Client: The target is a Zn-ribbon domain-containing OB-fold protein from Pigmentiphaga, possibly just one domain of it: MKYLAPDPHGIAAEHWRAAAEGRLALPYCMACAAFHWPPRAACPRCGGRPGWRDAGGEGRLAAWSVVRRPVHPALRDEAPYAVGLVELDEGVRLFTHVAAADPGALRAGMRLRCEMRATLDPAIHVPVFIVEGS

The starting minibinder is: MSEFEEAFRKLLERFDDAIKEKAKSEGEIPKVVFRFEIGGREIEIEFYFEPSDSKDDLREAFAGVFTEQTGEFDPEEFEEYFN

Folding the sequences together gives this model.
């Protein structure tokens, strides 16, 4: 499966830097003791300045889409593939890549584990969530 | 209002009812399918969900899918649809 490279700069830069090191770094508010996503200048709960912490990369599939007719030319031969909302065990939800040998077999509540995969730019990696025991 | 923002808003008007309708399905994975045209391109979104998830979570996931399929989505323009 091919992955498009995100822009690794800006407010999400720590996320992408950590991904290249195999870590799932997410925004974390010390005052609320909670992760959030996407990265923001201020915590969406309390307005405080968030930091970053590594999450464990385990969660479950909440919602997803199977892409059968991708718009991007580079992905034309990769269909069908999945993207979806993953609820991490830490209580934060992440919209991201979901990898399955058969996207038609995906079910809500399936356990997923994060793996970092290189994009079309080999210096840039993205989180990909894989069905456990697959 | 951009063409993409207008398209998303119209889809959301249908989305809640479509989710409620498909959440009643028995023996099948709940799914809604939207087909629309934007910028001269025909787009199909095949969206699977868990009926017990909150409306806001489902809308957030749908926004992510819309962005993935259209390639032209500014999350800040649509933030009012997610809470």

Consultant: Every structure and binding effect here is a computed prediction, and none has been measured.

Client: I'm tempted to drop the binder substitutions Tyr48→Phe + Ala61→Ile from the panel. Would that mean missing a better binder?

Consultant: No, drop them; predicted binding declines. On the binder's second strand, Phe48 keeps tyrosine's contacts with target Trp64 and Val66. On its second helix, Ile61 trades alanine's contact with target Leu85 for Ala63, Trp64, Gly84 and Phe95. That broader reach leaves the decline unexplained, and the starting design remains the incumbent.

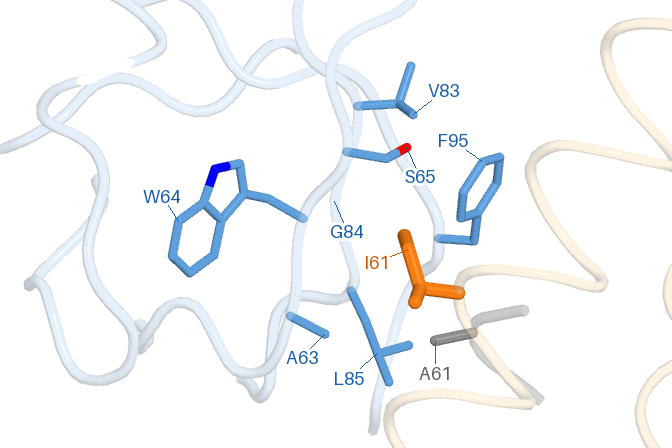
Ala61→Ile near target Ala63, Trp64, Leu85 and Phe95, with the old side chain gray, the new one orange and target residues blue. Throughout, dashed lines are the polar contacts of just the one model drawn; the discussion ignores those that don't recur across predictions.

Client: Does Val65→Thr + Glu68→Ser reduce the binder's affinity?

Consultant: No, predicted affinity increases. Both sit on the second helix. Valine touches target Ser65 and Phe95; threonine gives up Phe95 but hydrogen-bonds to Ser65. Binder Ser68 loses glutamate's hydrogen bond to target Tyr81 and only grazes Leu4 and Val83. Pairing hydroxyls and removing a charge beside nonpolar Val83 could each help. This becomes the incumbent.

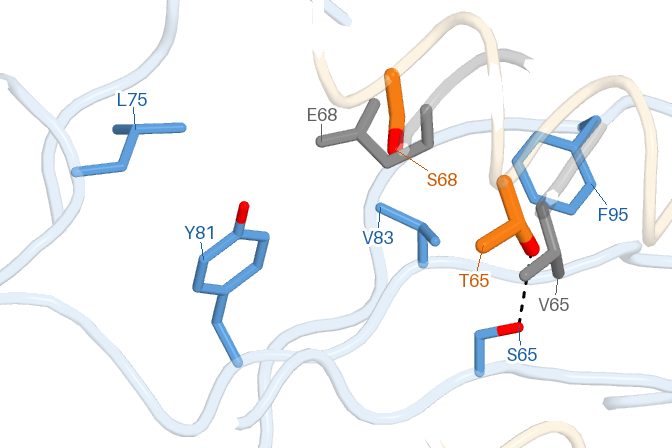
Val65→Thr + Glu68→Ser with target Ser65, Tyr81, Val83 and Phe95.

Client: Tighter or looser binding after Ser52→Glu + Gln69→Ser?

Consultant: Much looser, in the prediction. Binder loop position 52 has no lasting target contact either way. On the second helix, Gln69 touches target Val67 and Val71 and hydrogen-bonds to Tyr81 and the Val71 backbone. Serine instead meets Pro70 and makes backbone bonds with Val71 and His72. Losing glutamine's reach may matter, but so may the added charge.

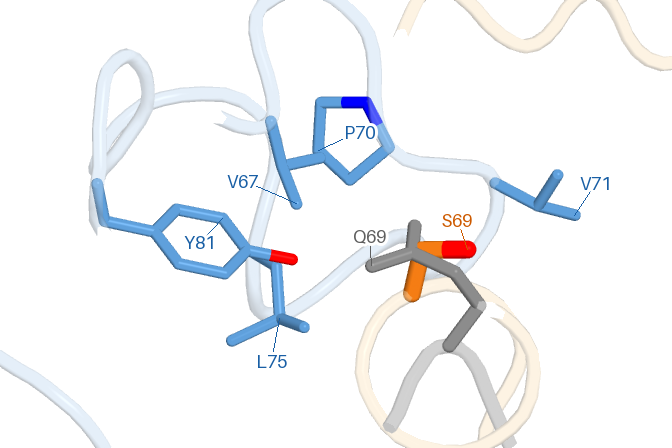
Gln69→Ser with target Val67, Pro70, Val71 and Tyr81.

Client: Is Glu46→Asp + Glu50→Lys an upgrade over the incumbent?

Consultant: No, it's a predicted downgrade. On the second strand, Asp46 keeps the backbone bond to target Val66 and the salt bridge to Arg68, but loses glutamate's snug fit against that arginine. Binder loop residue 50 leaves target Ala108 and, as lysine, sits near Arg93. Repulsion between those positive charges may explain why the binder shifts.

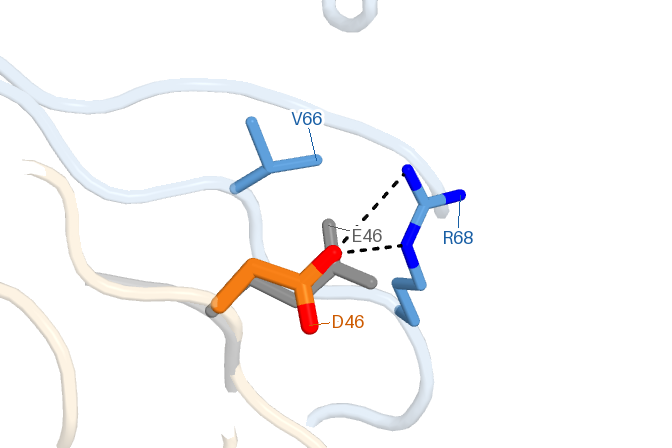
Glu46→Asp beside target Val66 and Arg68.

Client: Would I miss a better binder by leaving out Glu42→Asp + Ile43→Ala?

Consultant: No, it's predicted to bind about the same. Both lie on the second strand. Asp42 exchanges a salt bridge with target Arg69 for a backbone hydrogen bond with Arg76. Ala43 merely brushes target Val71, where isoleucine rests, while binder Arg41 gains contact with target Pro73. These changes may offset one another. The incumbent stays.

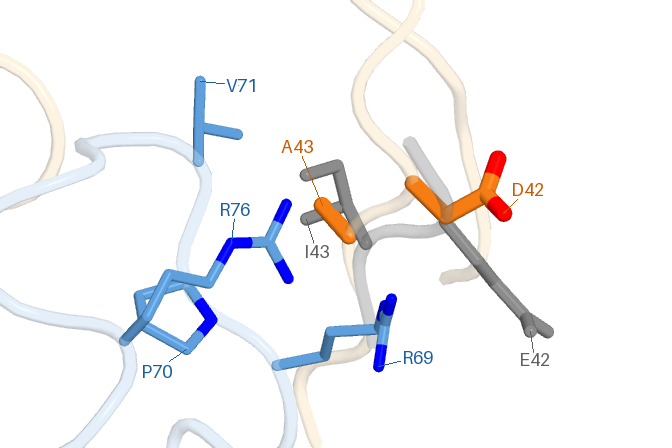
Glu42→Asp + Ile43→Ala near target Arg69, Val71 and Arg76.

Client: Does Gln69→Ser + Phe73→Tyr reduce affinity?

Consultant: Yes, computed affinity falls sharply. Binder Ser69 replaces glutamine's contacts with just a backbone bond to target His72. Binder loop residue Phe73 lies against target Phe95, Thr96 and His97, and tyrosine keeps none of that. Its hydroxyl may fit poorly there, though either substitution could be responsible.

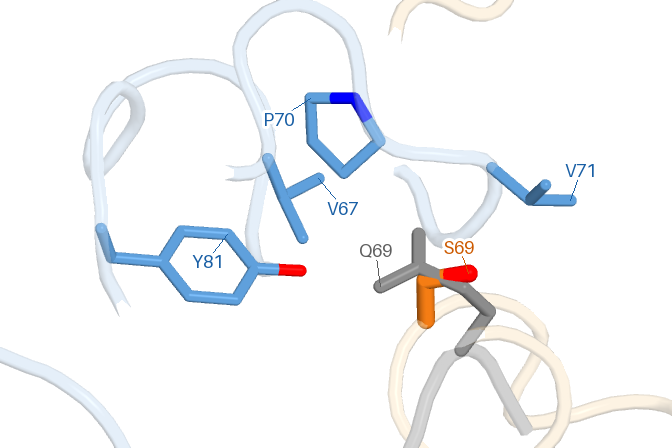
Gln69→Ser alongside target Val67, Pro70, Val71 and Tyr81.

Client: Is binding tighter or looser with Glu60→Tyr + Phe73→Ser?

Consultant: Far looser, as modelled, and the binder cannot be placed reliably, so its new contacts are unknown. In the incumbent, Glu60 on the second helix only skims target Trp37. Serine removes the binder ring that covers target Phe95, Thr96 and His97, a plausible cost, but a bulky Tyr60 might also interfere.

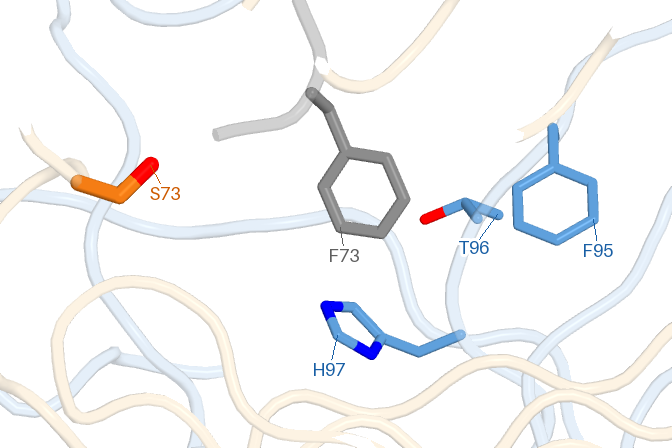
Phe73→Ser laid onto the earlier design's pose, near target Phe95, Thr96 and His97.

Client: Does Ile45→Ala + Ser68→Arg improve on the incumbent?

Consultant: No, it's a large predicted downgrade. On the second strand, Ala45 still touches target Val67, with less nonpolar surface to offer. Binder Arg68 reaches much farther than serine, meeting target Phe95 and Thr96 and hydrogen-bonding to the Phe95 backbone. Meanwhile, binder Gln69 loses its bond to target Val71. The long arginine may disturb the helix's seating, or isoleucine's bulk may be missed.

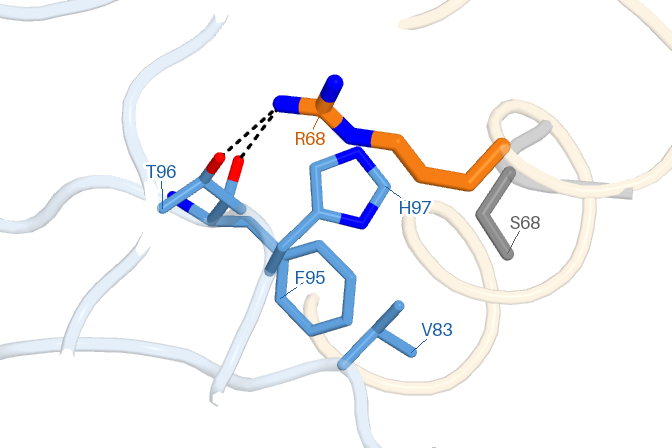
Ser68→Arg with target Val83, Phe95, Thr96 and His97.

Client: I'm inclined to drop Asp57→Glu + Glu76→Ile. Would I lose a better binder?

Consultant: No, expected binding is about the same. On the second helix, Glu57 still touches target Leu85 and Arg93 but loses aspartate's salt bridge to Arg93. Binder Glu60 picks up that bridge, perhaps compensating. On the third helix, Ile76 settles against target Ile11, which glutamate hardly reaches, with no evident net benefit. The incumbent stands.

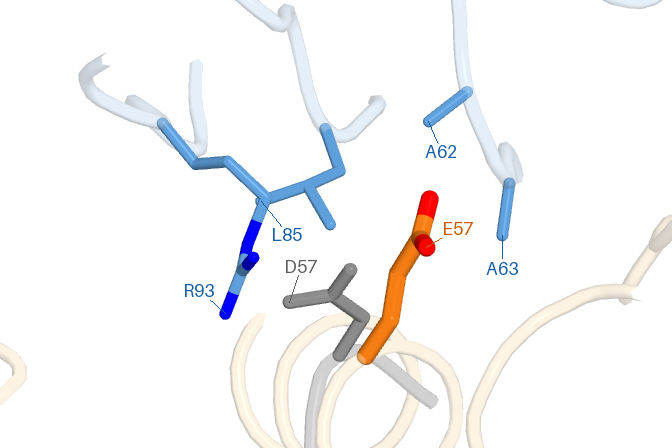
Asp57→Glu beside target Leu85 and Arg93.

Client: Does Asp57→Leu + Gly64→Met weaken affinity?

Consultant: Yes, predicted affinity decreases. Binder Leu57 keeps the contacts with target Leu85 and Arg93 but cannot form a salt bridge, and this time no replacement appears. Farther along the helix, Met64 gains contact with target Phe95 as binder Ala61 loses it. The missing charge pair is a reasonable suspect, though crowding by methionine remains possible.

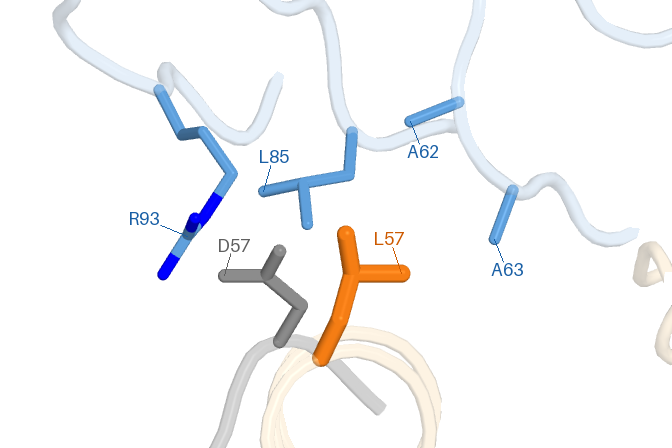
Asp57→Leu beside target Leu85 and Arg93.

Client: Tighter or looser after Ile43→Ala + Gln69→Ser?

Consultant: Tighter, by prediction. Binder Ala43 withdraws from target Val71, while Ser69 bonds to the backbone of Val71 and His72. Binder Thr70 now meets target Val71, and binder Ser68 takes over the hydrogen bond to Tyr81. Neither substitution gave a gain with its earlier partners, so perhaps shrinking both lets this target loop settle closer. This is the new incumbent.

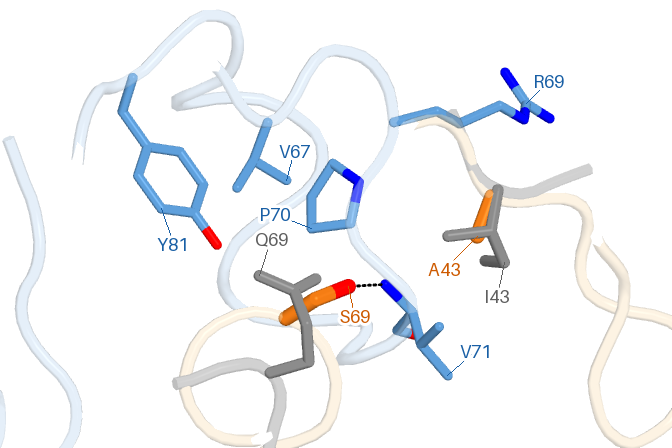
Ile43→Ala + Gln69→Ser with target Val67, Arg69, Val71 and Tyr81.

Client: Is Ile45→Ser + Ser52→Glu an upgrade?

Consultant: No, it's a steep downgrade in the model. Binder position 45 touches the target strand around Val66 only lightly, before and after, and position 52 stays out of contact. Yet the binder shifts, and its Tyr48 loses target Val66. Isoleucine may support the binder's own strand, although Glu52 has now appeared in two poor variants.

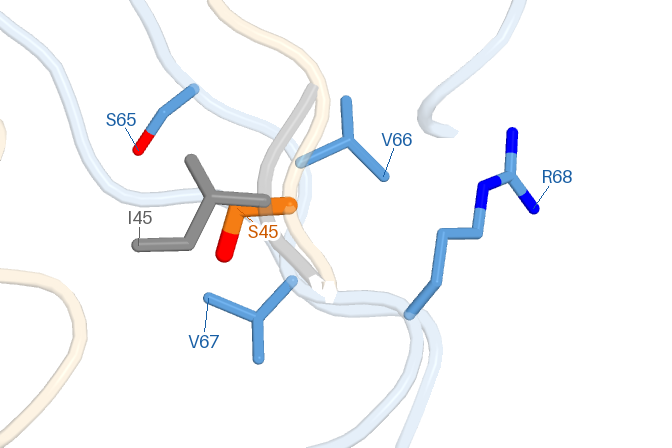
Ile45→Ser opposite target Ser65, Val66, Val67 and Arg68.

Client: If I drop Asp56→Lys + Ala61→Leu from the panel, do I miss a better binder?

Consultant: Yes, keep it; it's predicted to bind better. On the second helix, position 56 has no stable target contact either way. Leu61 extends alanine's contact with target Phe95 to Ala63, Trp64 and Leu85, which suggests it fills a nonpolar hollow. Isoleucine reached similar residues without a gain, so shape may matter, but the background and partner substitution also differ. This becomes the incumbent.

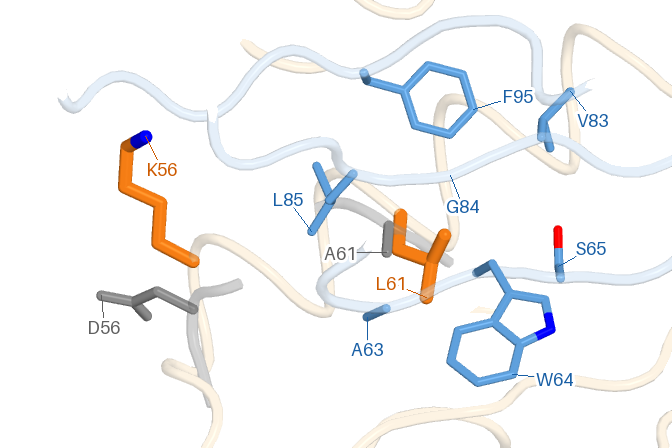
Asp56→Lys + Ala61→Leu, with target Ala63, Trp64, Leu85 and Phe95.

Client: Does Glu60→Leu + Glu76→Asp lower affinity?

Consultant: Yes, predicted affinity drops greatly, and no trustworthy binding arrangement emerges. In the incumbent, binder Glu60 lies against target Leu85 and Phe95, while Glu76 makes no persistent contact. Leucine looks suited to those neighbors, so the contacts don't explain this. Both replacements of Glu60 accompany an uncertain complex, hinting that its charge or flexibility matters.

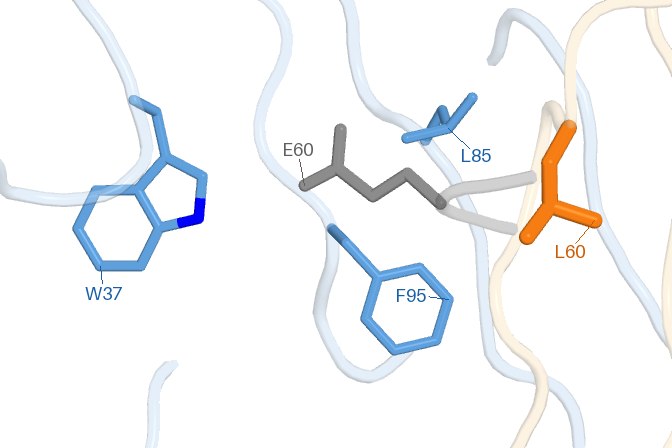
Glu60→Leu laid onto the earlier design's pose, near target Trp37, Leu85 and Phe95.

Client: Tighter or looser with Asp16→Ala + Ile45→Ser?

Consultant: Much looser, as computed. Position 16, on the binder's first helix, stays clear of the target. Ser45 only skims target Val67, which isoleucine now contacts firmly, and binder Tyr48 again loses target Val66. Every variant that shrinks Ile45 fares far worse, whatever its partner, suggesting that a large, strand-favoring side chain belongs here.

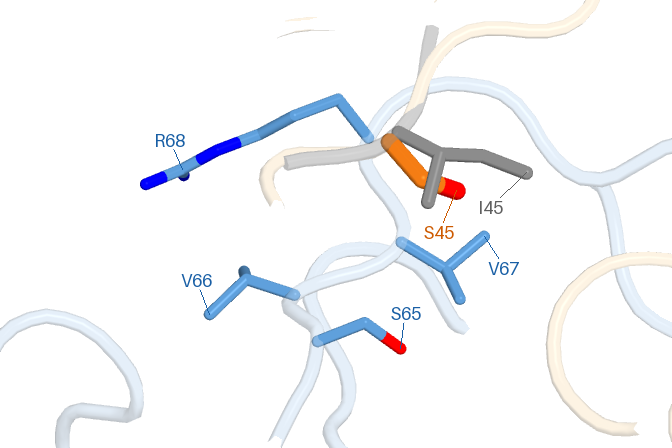
Ile45→Ser facing target Val66, Val67 and Arg68.

Client: Is Lys55→Gly + Thr67→Glu an upgrade over the incumbent?

Consultant: No, it's a major predicted downgrade, with the binder's placement left in doubt. Neither original residue holds a target contact, so lost contacts offer no explanation. Both are on the second helix, which glycine could destabilize, but that is only an inference.

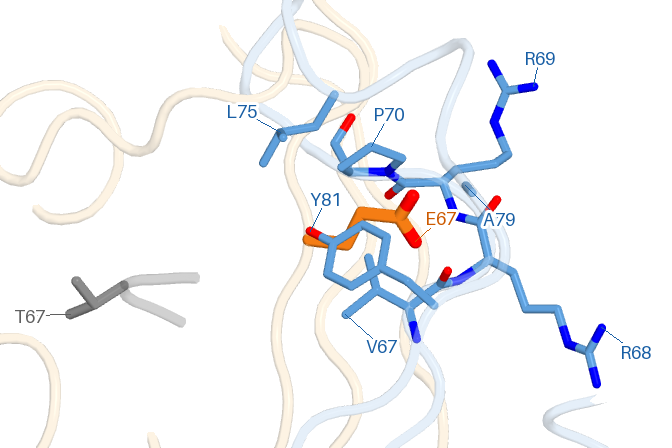
Thr67→Glu laid onto the earlier design's pose, with target Val67, Arg68, Arg69 and Tyr81.

Client: Which design comes out best overall?

Consultant: The one carrying Ile43→Ala + Asp56→Lys + Ala61→Leu + Val65→Thr + Glu68→Ser + Gln69→Ser. It is predicted to bind far better than the start, with a confidently modelled interface. Its sequence is: MSEFEEAFRKLLERFDDAIKEKAKSEGEIPKVVFRFEIGGREAEIEFYFEPSDSKKDLRELFAGTFTSSTGEFDPEEFEEYFN

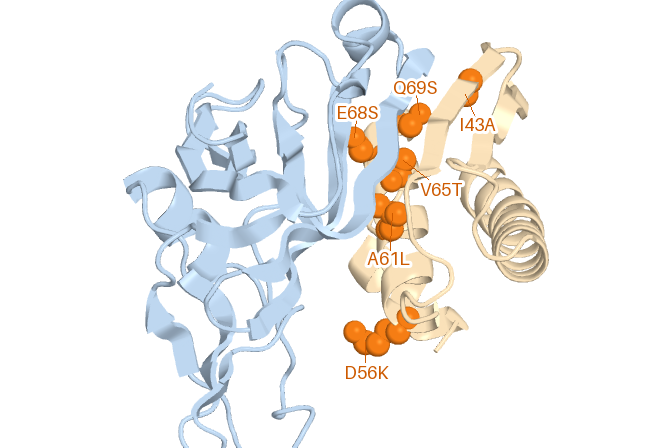
The whole final complex, with the target pale blue, the binder pale orange and side chains that differ from the start as orange spheres.

Client: So what does this target want from a binder?

Consultant: The predictions favor a strand paired with the target's own, and a helix covering the neighboring nonpolar surface. On the strand, binder Glu44, Glu46 and Tyr48 make backbone bonds along target Trp64 to Arg69. Ile45 supplies nonpolar bulk against target Val67, and Glu46 an acid for Arg68.

On the helix, they favor leucine at binder position 61, among target Ala63, Trp64, Leu85 and Phe95, and threonine at 65 to hydrogen-bond with target Ser65. Binder Asp53 and Asp57 pair with target Arg93, with Glu60 retained nearby. Small side chains suit binder positions 68 and 69, near target Tyr81 and Val71, though Ser69 is favored only together with Ala43.

The predictions discourage shrinking binder Ile45, replacing Glu60 or Phe73, putting arginine at 68, and bringing positive charge near target Arg93. Since the substitutions all come in pairs, each single-position preference remains an inference.